Point mutations in a nanobody against Erysipelothrix glutaredoxin

The target was glutaredoxin from Erysipelothrix: MTKIMMLTQDNCPKCMALKNYLELGLRNKYAEHIEVVKREDDPERFKSIALEHGIMATPVLIGGGEVLVDTNPSKVNAFFEKII

The starting nanobody, numbered sequentially along its chain, was: DVQLVESGGGLVQPGGSLRLSCAYSGSTSGINFMDWYRQAPGKERELVAGIMIDSTNSADSTNYADSVKGRFTISRDSAKNTVYLQMNSLKPEDTAVYYCNALDLGPYGKGEYWGQGTQVTVSS

Structure prediction before any mutation:
Amino acid sequence: MTKIMMLTQDNCPKCMALKNYLELGLRNKYAEHIEVVKREDDPERFKSIALEHGIMATPVLIGGGEVLVDTNPSKVNAFFEKII
Amino acid sequence: DVQLVESGGGLVQPGGSLRLSCAYSGSTSGINFMDWYRQAPGKERELVAGIMIDSTNSADSTNYADSVKGRFTISRDSAKNTVYLQMNSLKPEDTAVYYCNALDLGPYGKGEYWGQGTQVTVSS
């Protein structure tokens, strides 16, 4: 099963918007494909991924050799459709 | 290389306050994430508070461990290249060495950097 990492953190409006779109807009269609890496919960793993992929801010989706930093709904749809 | 120097630690009674400072220098691309960690004797180092510096936003995003929410405030003064941790309503369980941590994630200088730590002791 193809896995997509979502880097996220608290007090992040764009992170909440992405979470809401994935859960409500897409009705959790891709939920089993998503591994959430939250800065507060696993800071060492978060930092390791951020260093590896050059992640300057949250949220971000990472998978299939791709990094999506502009997580608007249209680009999120295209990202999952290409990889999944 | 980024250098981090912490200061402001000390001995304080329960209920007291301290402000920690972390002065940073040497960044070639700008720092993206700065965190305060702490490590008490016999415990693993834990994240206390963090700040995300996103140049596309007008304000920094901050986060906190549940154990310090409402008592600690992280802030940044970019003119002084300094991050602060204001610690109020201190408890004996806040006793630890506090470390400043920075991620510089620019294209030409990626790295993780740590300060040497500053001791905070909360005791009557």

All structures and outcomes here were computed from models of the interface, not measured.

Ile51→Val, in the nanobody's CDR2, ranked far lower than the starting design. Ile51 had formed a hydrogen bond to the target's Arg39 through its backbone, and with valine the complex could no longer be modelled with confidence. Valine has the same backbone and only one carbon fewer, so that bond did not explain so large a drop. The starting design remained the running best.

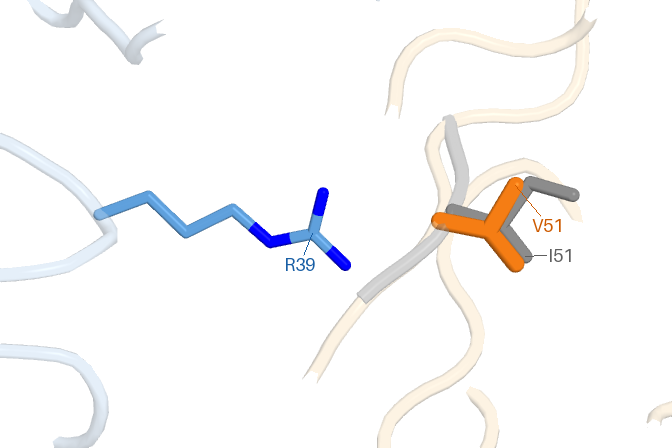
Ile51→Val is shown beside the target's Arg39, with the old side chain in gray, the new one in orange and target residues in blue. Dashes in these pictures mark polar contacts in a single prediction; a bond that most other predictions lack is treated as absent in the text.

Phe33→Gln, in CDR1, also ranked far lower and gave no reliable placement on the target. The phenylalanine had packed against the target's Arg39, Phe46, Met56 and Ala57, bridging a helix and the loops on either side of it. Glutamine is polar and flexible, and was probably a poor substitute for a flat ring among these largely nonpolar surfaces.

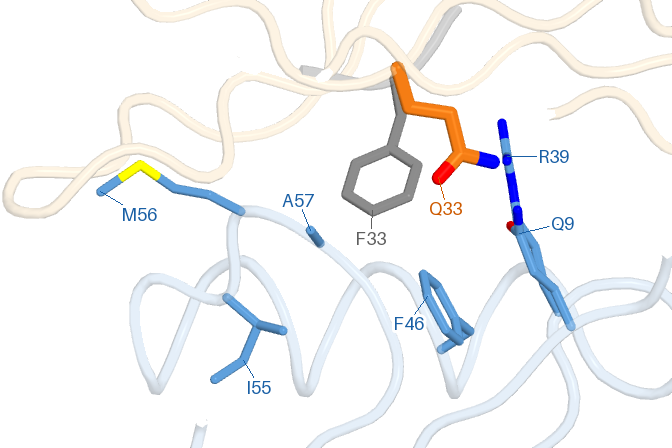
Phe33→Gln, laid onto the earlier design's pose, is shown with target residues Gln9, Arg39, Phe46, Ile55, Met56 and Ala57.

Asn32→Ala, one position earlier in CDR1, fell far down the ranking. The asparagine had rested against the target's Met56. The alanine mutant had no dependable docked structure, so it was not possible to tell whether that contact or the shape of the loop was responsible.

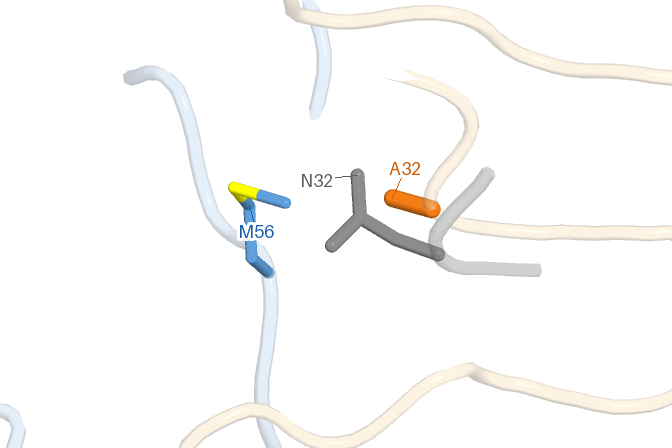
Asn32→Ala is shown with the target's Met56.

Leu103→Ala, in CDR3, ranked lower than the running best. Leucine had lain against Lys47 on the target's helix, whereas alanine touched Leu51, a turn further along. The nanobody's Phe33 shifted as well, leaving the target's Arg39, Met56 and Ala57 for Lys47 and Ala50, and its Asp35 gained a salt bridge to Lys47. The smaller side chain seemed to let the interface slide along the helix, with the new contacts failing to repay the loss of the ring's original seat.

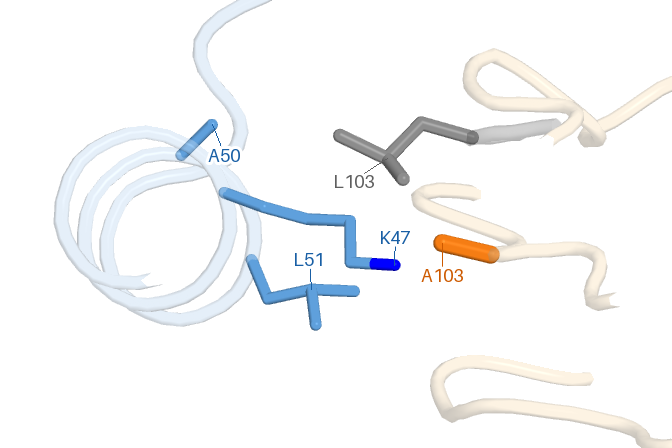
Leu103→Ala is shown with target residues Lys47, Ala50 and Leu51.

With Phe33→Arg, the nanobody ranked far lower. The ring's packing against the target's Arg39, Phe46, Met56 and Ala57 gave way to an uncertain model of the complex. Arginine is large enough to span such a site, but it would bring a positive charge close to the target's own Arg39 and into nonpolar surroundings, both plausible penalties.

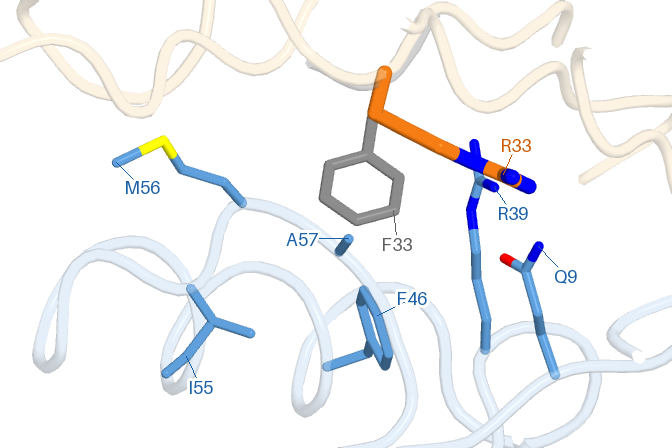
Phe33→Arg, laid onto the earlier design's pose, is shown with target residues Gln9, Arg39, Phe46, Ile55, Met56 and Ala57.

Phe33→Val likewise ranked far lower, again without a trustworthy position on the target. Valine kept the site hydrophobic, but its short, branched side chain probably could not reach from the target's Phe46 across to Met56 and Arg39. Nonpolar character alone was apparently not enough.

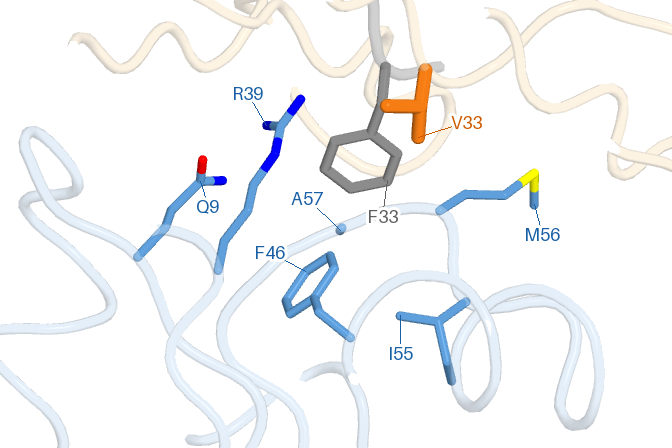
Phe33→Val is shown with target residues Gln9, Arg39, Phe46, Ile55, Met56 and Ala57.

Asn32→Ile landed far below the running best. Isoleucine might have seemed a natural partner for the target's Met56, against which the asparagine had packed, but no convincing complex emerged. With both a smaller and a bulkier nonpolar residue faring this way on the starting design, the contacts offered no clear explanation.

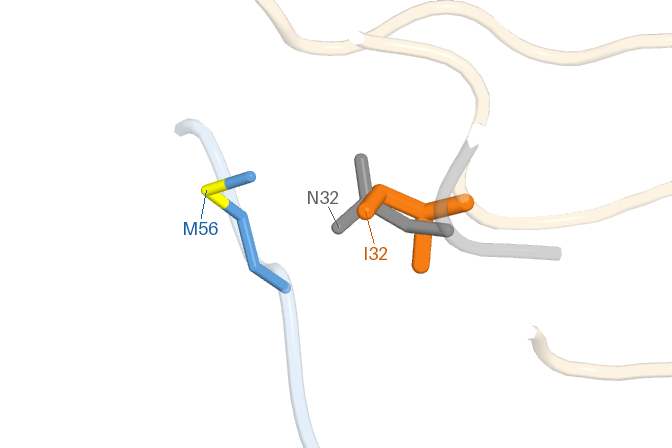
Asn32→Ile is shown with the target's Met56.

Leu105→Pro, in CDR3, ranked higher and became the running best. Leucine had touched Ala50 and Leu51 on the target's helix, along with Met56. Proline kept Met56 but otherwise lay along Gly54 and Ile55, in the loop that follows the helix. The nanobody's Lys110 also gained a hydrogen bond to the backbone of the target's Leu51. Proline's compact ring restricts the backbone, so it may have held CDR3 in a shape that fitted this loop and positioned the lysine.

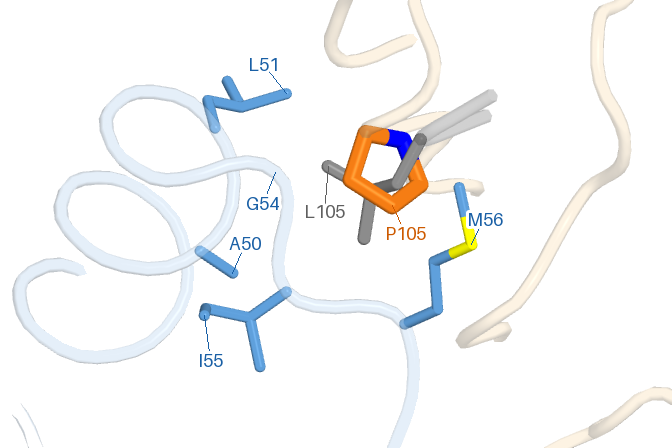
Leu105→Pro is shown with target residues Ala50, Leu51, Gly54, Ile55 and Met56.

Ile53→Met, made in CDR2 of the Pro105 design, ranked about level with it and was not kept. Isoleucine had only grazed the target's Met56, and methionine found no consistent partner. Exchanging nonpolar side chains at the fringe of the interface apparently left little to gain or lose.

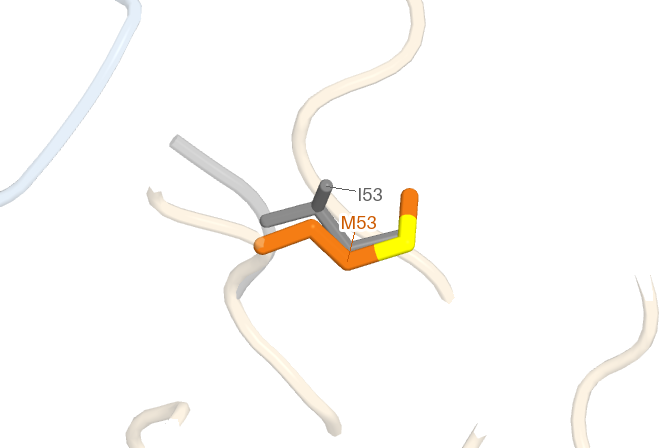
Ile53→Met is shown alone, with no target residue close enough to be drawn.

Gly111→Tyr, in CDR3, ranked lower. Despite its size, tyrosine made no more than the glancing contact with the target's Leu51 that glycine had, although the nanobody's Pro105 now packed against that leucine too. The contacts did not account for the decline. One possibility was that the loop needed glycine's backbone freedom.

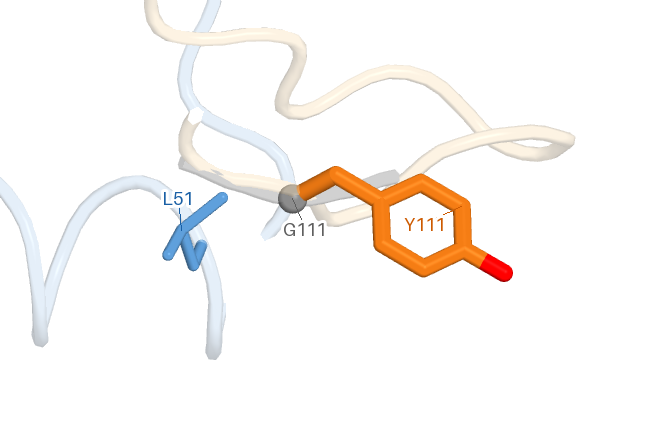
Gly111→Tyr is shown with the target's Leu51.

Asn32→Thr left the ranking essentially unchanged. In the running best, the asparagine both packed against the target's Met56 and formed a hydrogen bond to its backbone, and threonine kept only the packing. Elsewhere, the nanobody's Tyr37 gained contact with the target's Pro43, while its Phe33 lost Met56 and Ala57 and its Met34 lost a backbone hydrogen bond to Arg39. The even result suggested that the asparagine's hydrogen bond was dispensable in this design. The mutation was not carried forward.

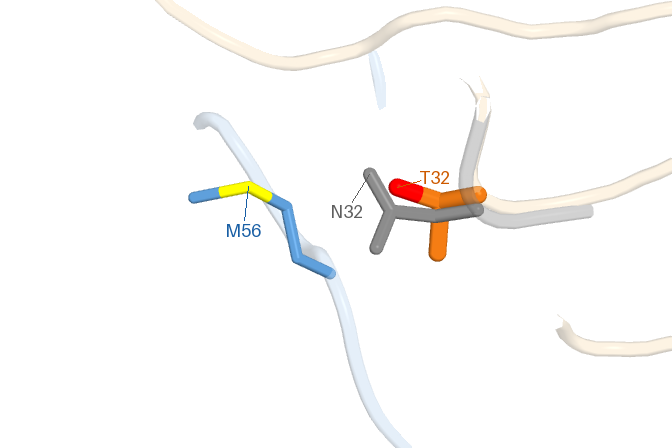
Asn32→Thr is shown with the target's Met56.

Glu112→Asp, in CDR3, ranked higher and joined Pro105 in the running best. Both acids packed against the target's Lys47 and formed a salt bridge with it, and both sat near the like charge of its Glu44. The differences lay elsewhere. The framework residue Tyr37 traded its hydrogen bond to the target's Lys47 for packing on Pro43, and Asn63, also in the nanobody's framework, gained a hydrogen bond to Glu40. The nanobody's Phe33 lost touch with Ala57, and its Met34 lost the backbone bond to Arg39. The shorter acid may have kept the charge pair while letting the framework settle more favorably, though this mix of gains and losses pointed to no single cause.

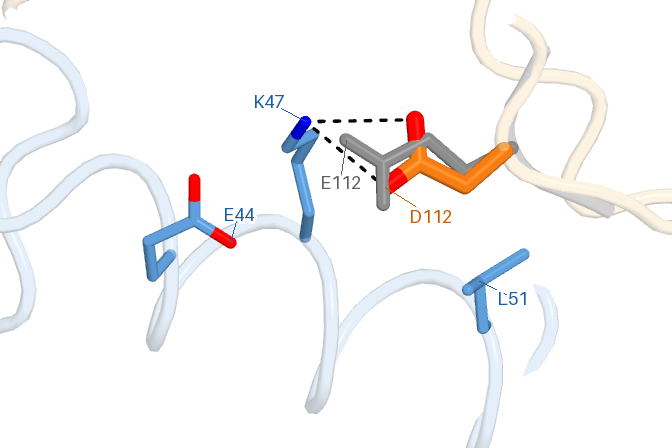
Glu112→Asp is shown with target residues Glu44, Lys47 and Leu51.

Met52→Tyr, in CDR2, ranked far lower than the new running best. Methionine had packed against the target's Gln9, Ala57 and Thr58. Tyrosine kept the Gln9 and Ala57 contacts but replaced the packing on Thr58 with a hydrogen bond to its backbone. The nanobody's Ser61 gained a bond to the backbone of the target's Asn11, while its Asn32 lost contact with Met56. Added hydrogen bonds thus did not guarantee a higher rank. A rigid ring probably fitted between these target loops less well than a flexible methionine.

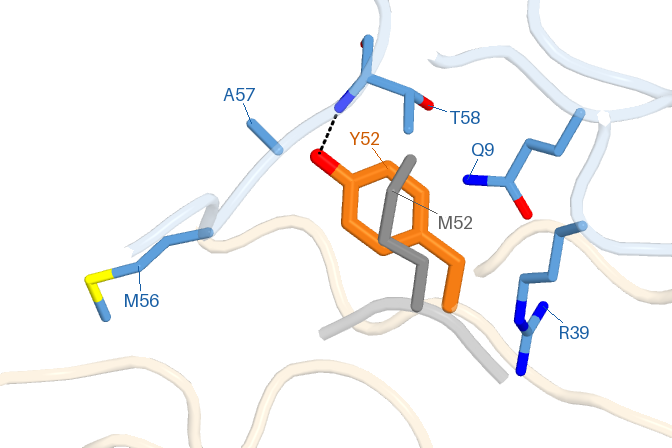
Met52→Tyr is shown with target residues Gln9, Arg39, Met56, Ala57 and Thr58.

Asn32→Ala, this time made alongside Pro105 and Asp112, ranked higher and became the running best. The asparagine in this design only packed against the target's Met56, and alanine preserved that contact, while the nanobody's Asn63 gained a hydrogen bond to the target's Arg39. A methyl group may have sufficed here, with no polar amide left lacking a partner on the target. Yet the same mutation had ranked far lower on the starting design, so the benefit depended on context, perhaps on the CDR3 mutations having steadied the modelled complex.

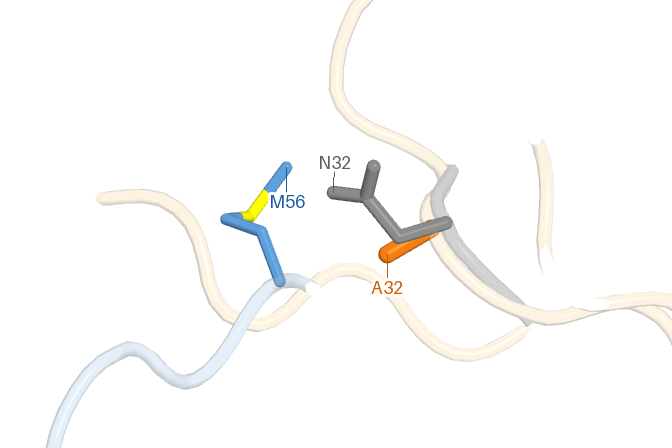
Asn32→Ala is shown with the target's Met56.

Phe33→Leu dropped far below the running best. Leucine still packed against the target's Arg39 and Phe46 but no longer reached Met56. The nanobody's Tyr37 also lost its contact with Pro43 and its Met52 lost Gln9, although its Asn63 gained a hydrogen bond to that target glutamine. Together with the glutamine, arginine and valine mutants, this suggested that the site called for the breadth and flatness of an aromatic ring.

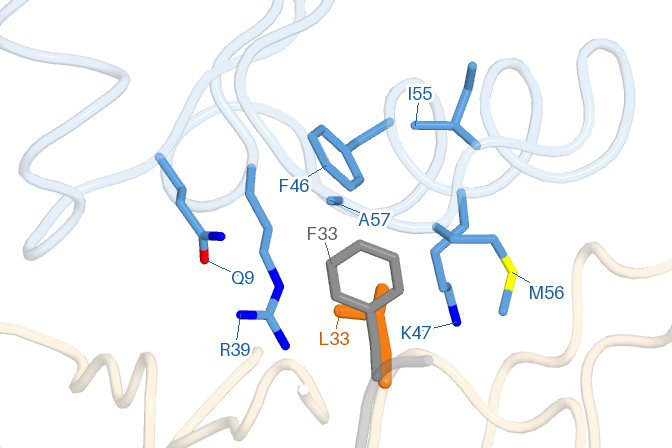
Phe33→Leu is shown with target residues Gln9, Arg39, Phe46, Lys47, Ile55, Met56 and Ala57.

Ile51→Val, repeated on the running best, ranked about the same and was not kept. Here isoleucine and valine alike only brushed the target's Arg39. The large drop on the starting design may therefore have reflected an easily disturbed model more than a specific need for isoleucine.

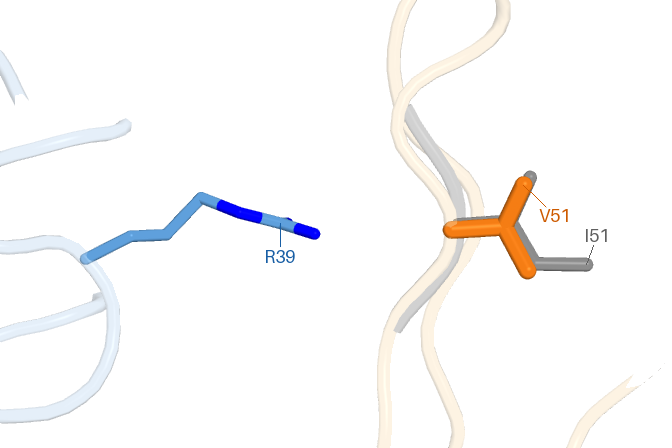
Ile51→Val is shown with the target's Arg39.

The best design overall carried Asn32→Ala + Leu105→Pro + Glu112→Asp. It ranked far higher than the starting nanobody, and its interface was predicted with confidence.

Its sequence was: DVQLVESGGGLVQPGGSLRLSCAYSGSTSGIAFMDWYRQAPGKERELVAGIMIDSTNSADSTNYADSVKGRFTISRDSAKNTVYLQMNSLKPEDTAVYYCNALDPGPYGKGDYWGQGTQVTVSS

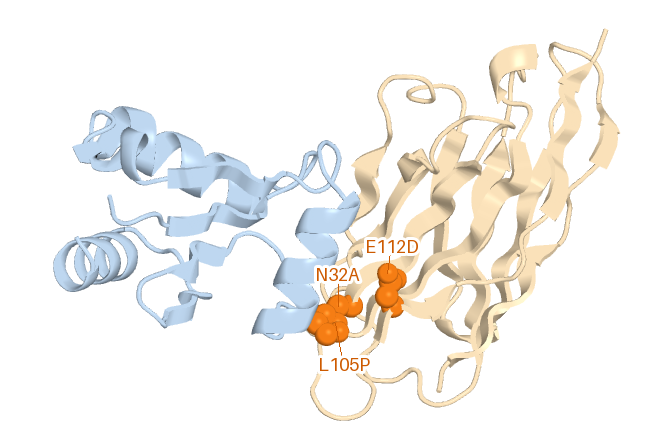
The whole final complex is shown with the target in pale blue, the nanobody in pale orange and the side chains that differ from the start as orange spheres.

Against this target, the predictions favored a nanobody with phenylalanine at position 33, spanning the target's Arg39, Phe46 and Met56, and a flexible methionine at 52 against Gln9, Ala57 and Thr58. In CDR3 they favored leucine at 103 on the target's Lys47 and Leu51, proline at 105 along the loop from Gly54 to Met56, and glycine at 111. A short acid at 112 suited the target's Lys47. Alanine at 32 suited its Met56, but only once the CDR3 mutations were in place.

Around this core, the best model paired the nanobody's Asp35 with the target's Arg39 and laid Tyr37 and Leu47 on the target's Pro43. Hydrogen bonds ran from the nanobody's Thr62 to Asn11, Asn63 to Arg39 and Glu40, Asn101 to Lys47, and Lys110 to the backbone of Leu51, though none of these supporting positions was mutated. The predictions disfavored polar, charged or smaller aliphatic residues at 33, tyrosine at 52 or 111, and alanine at 103, and showed no gain from conservative swaps at the peripheral positions 51 and 53.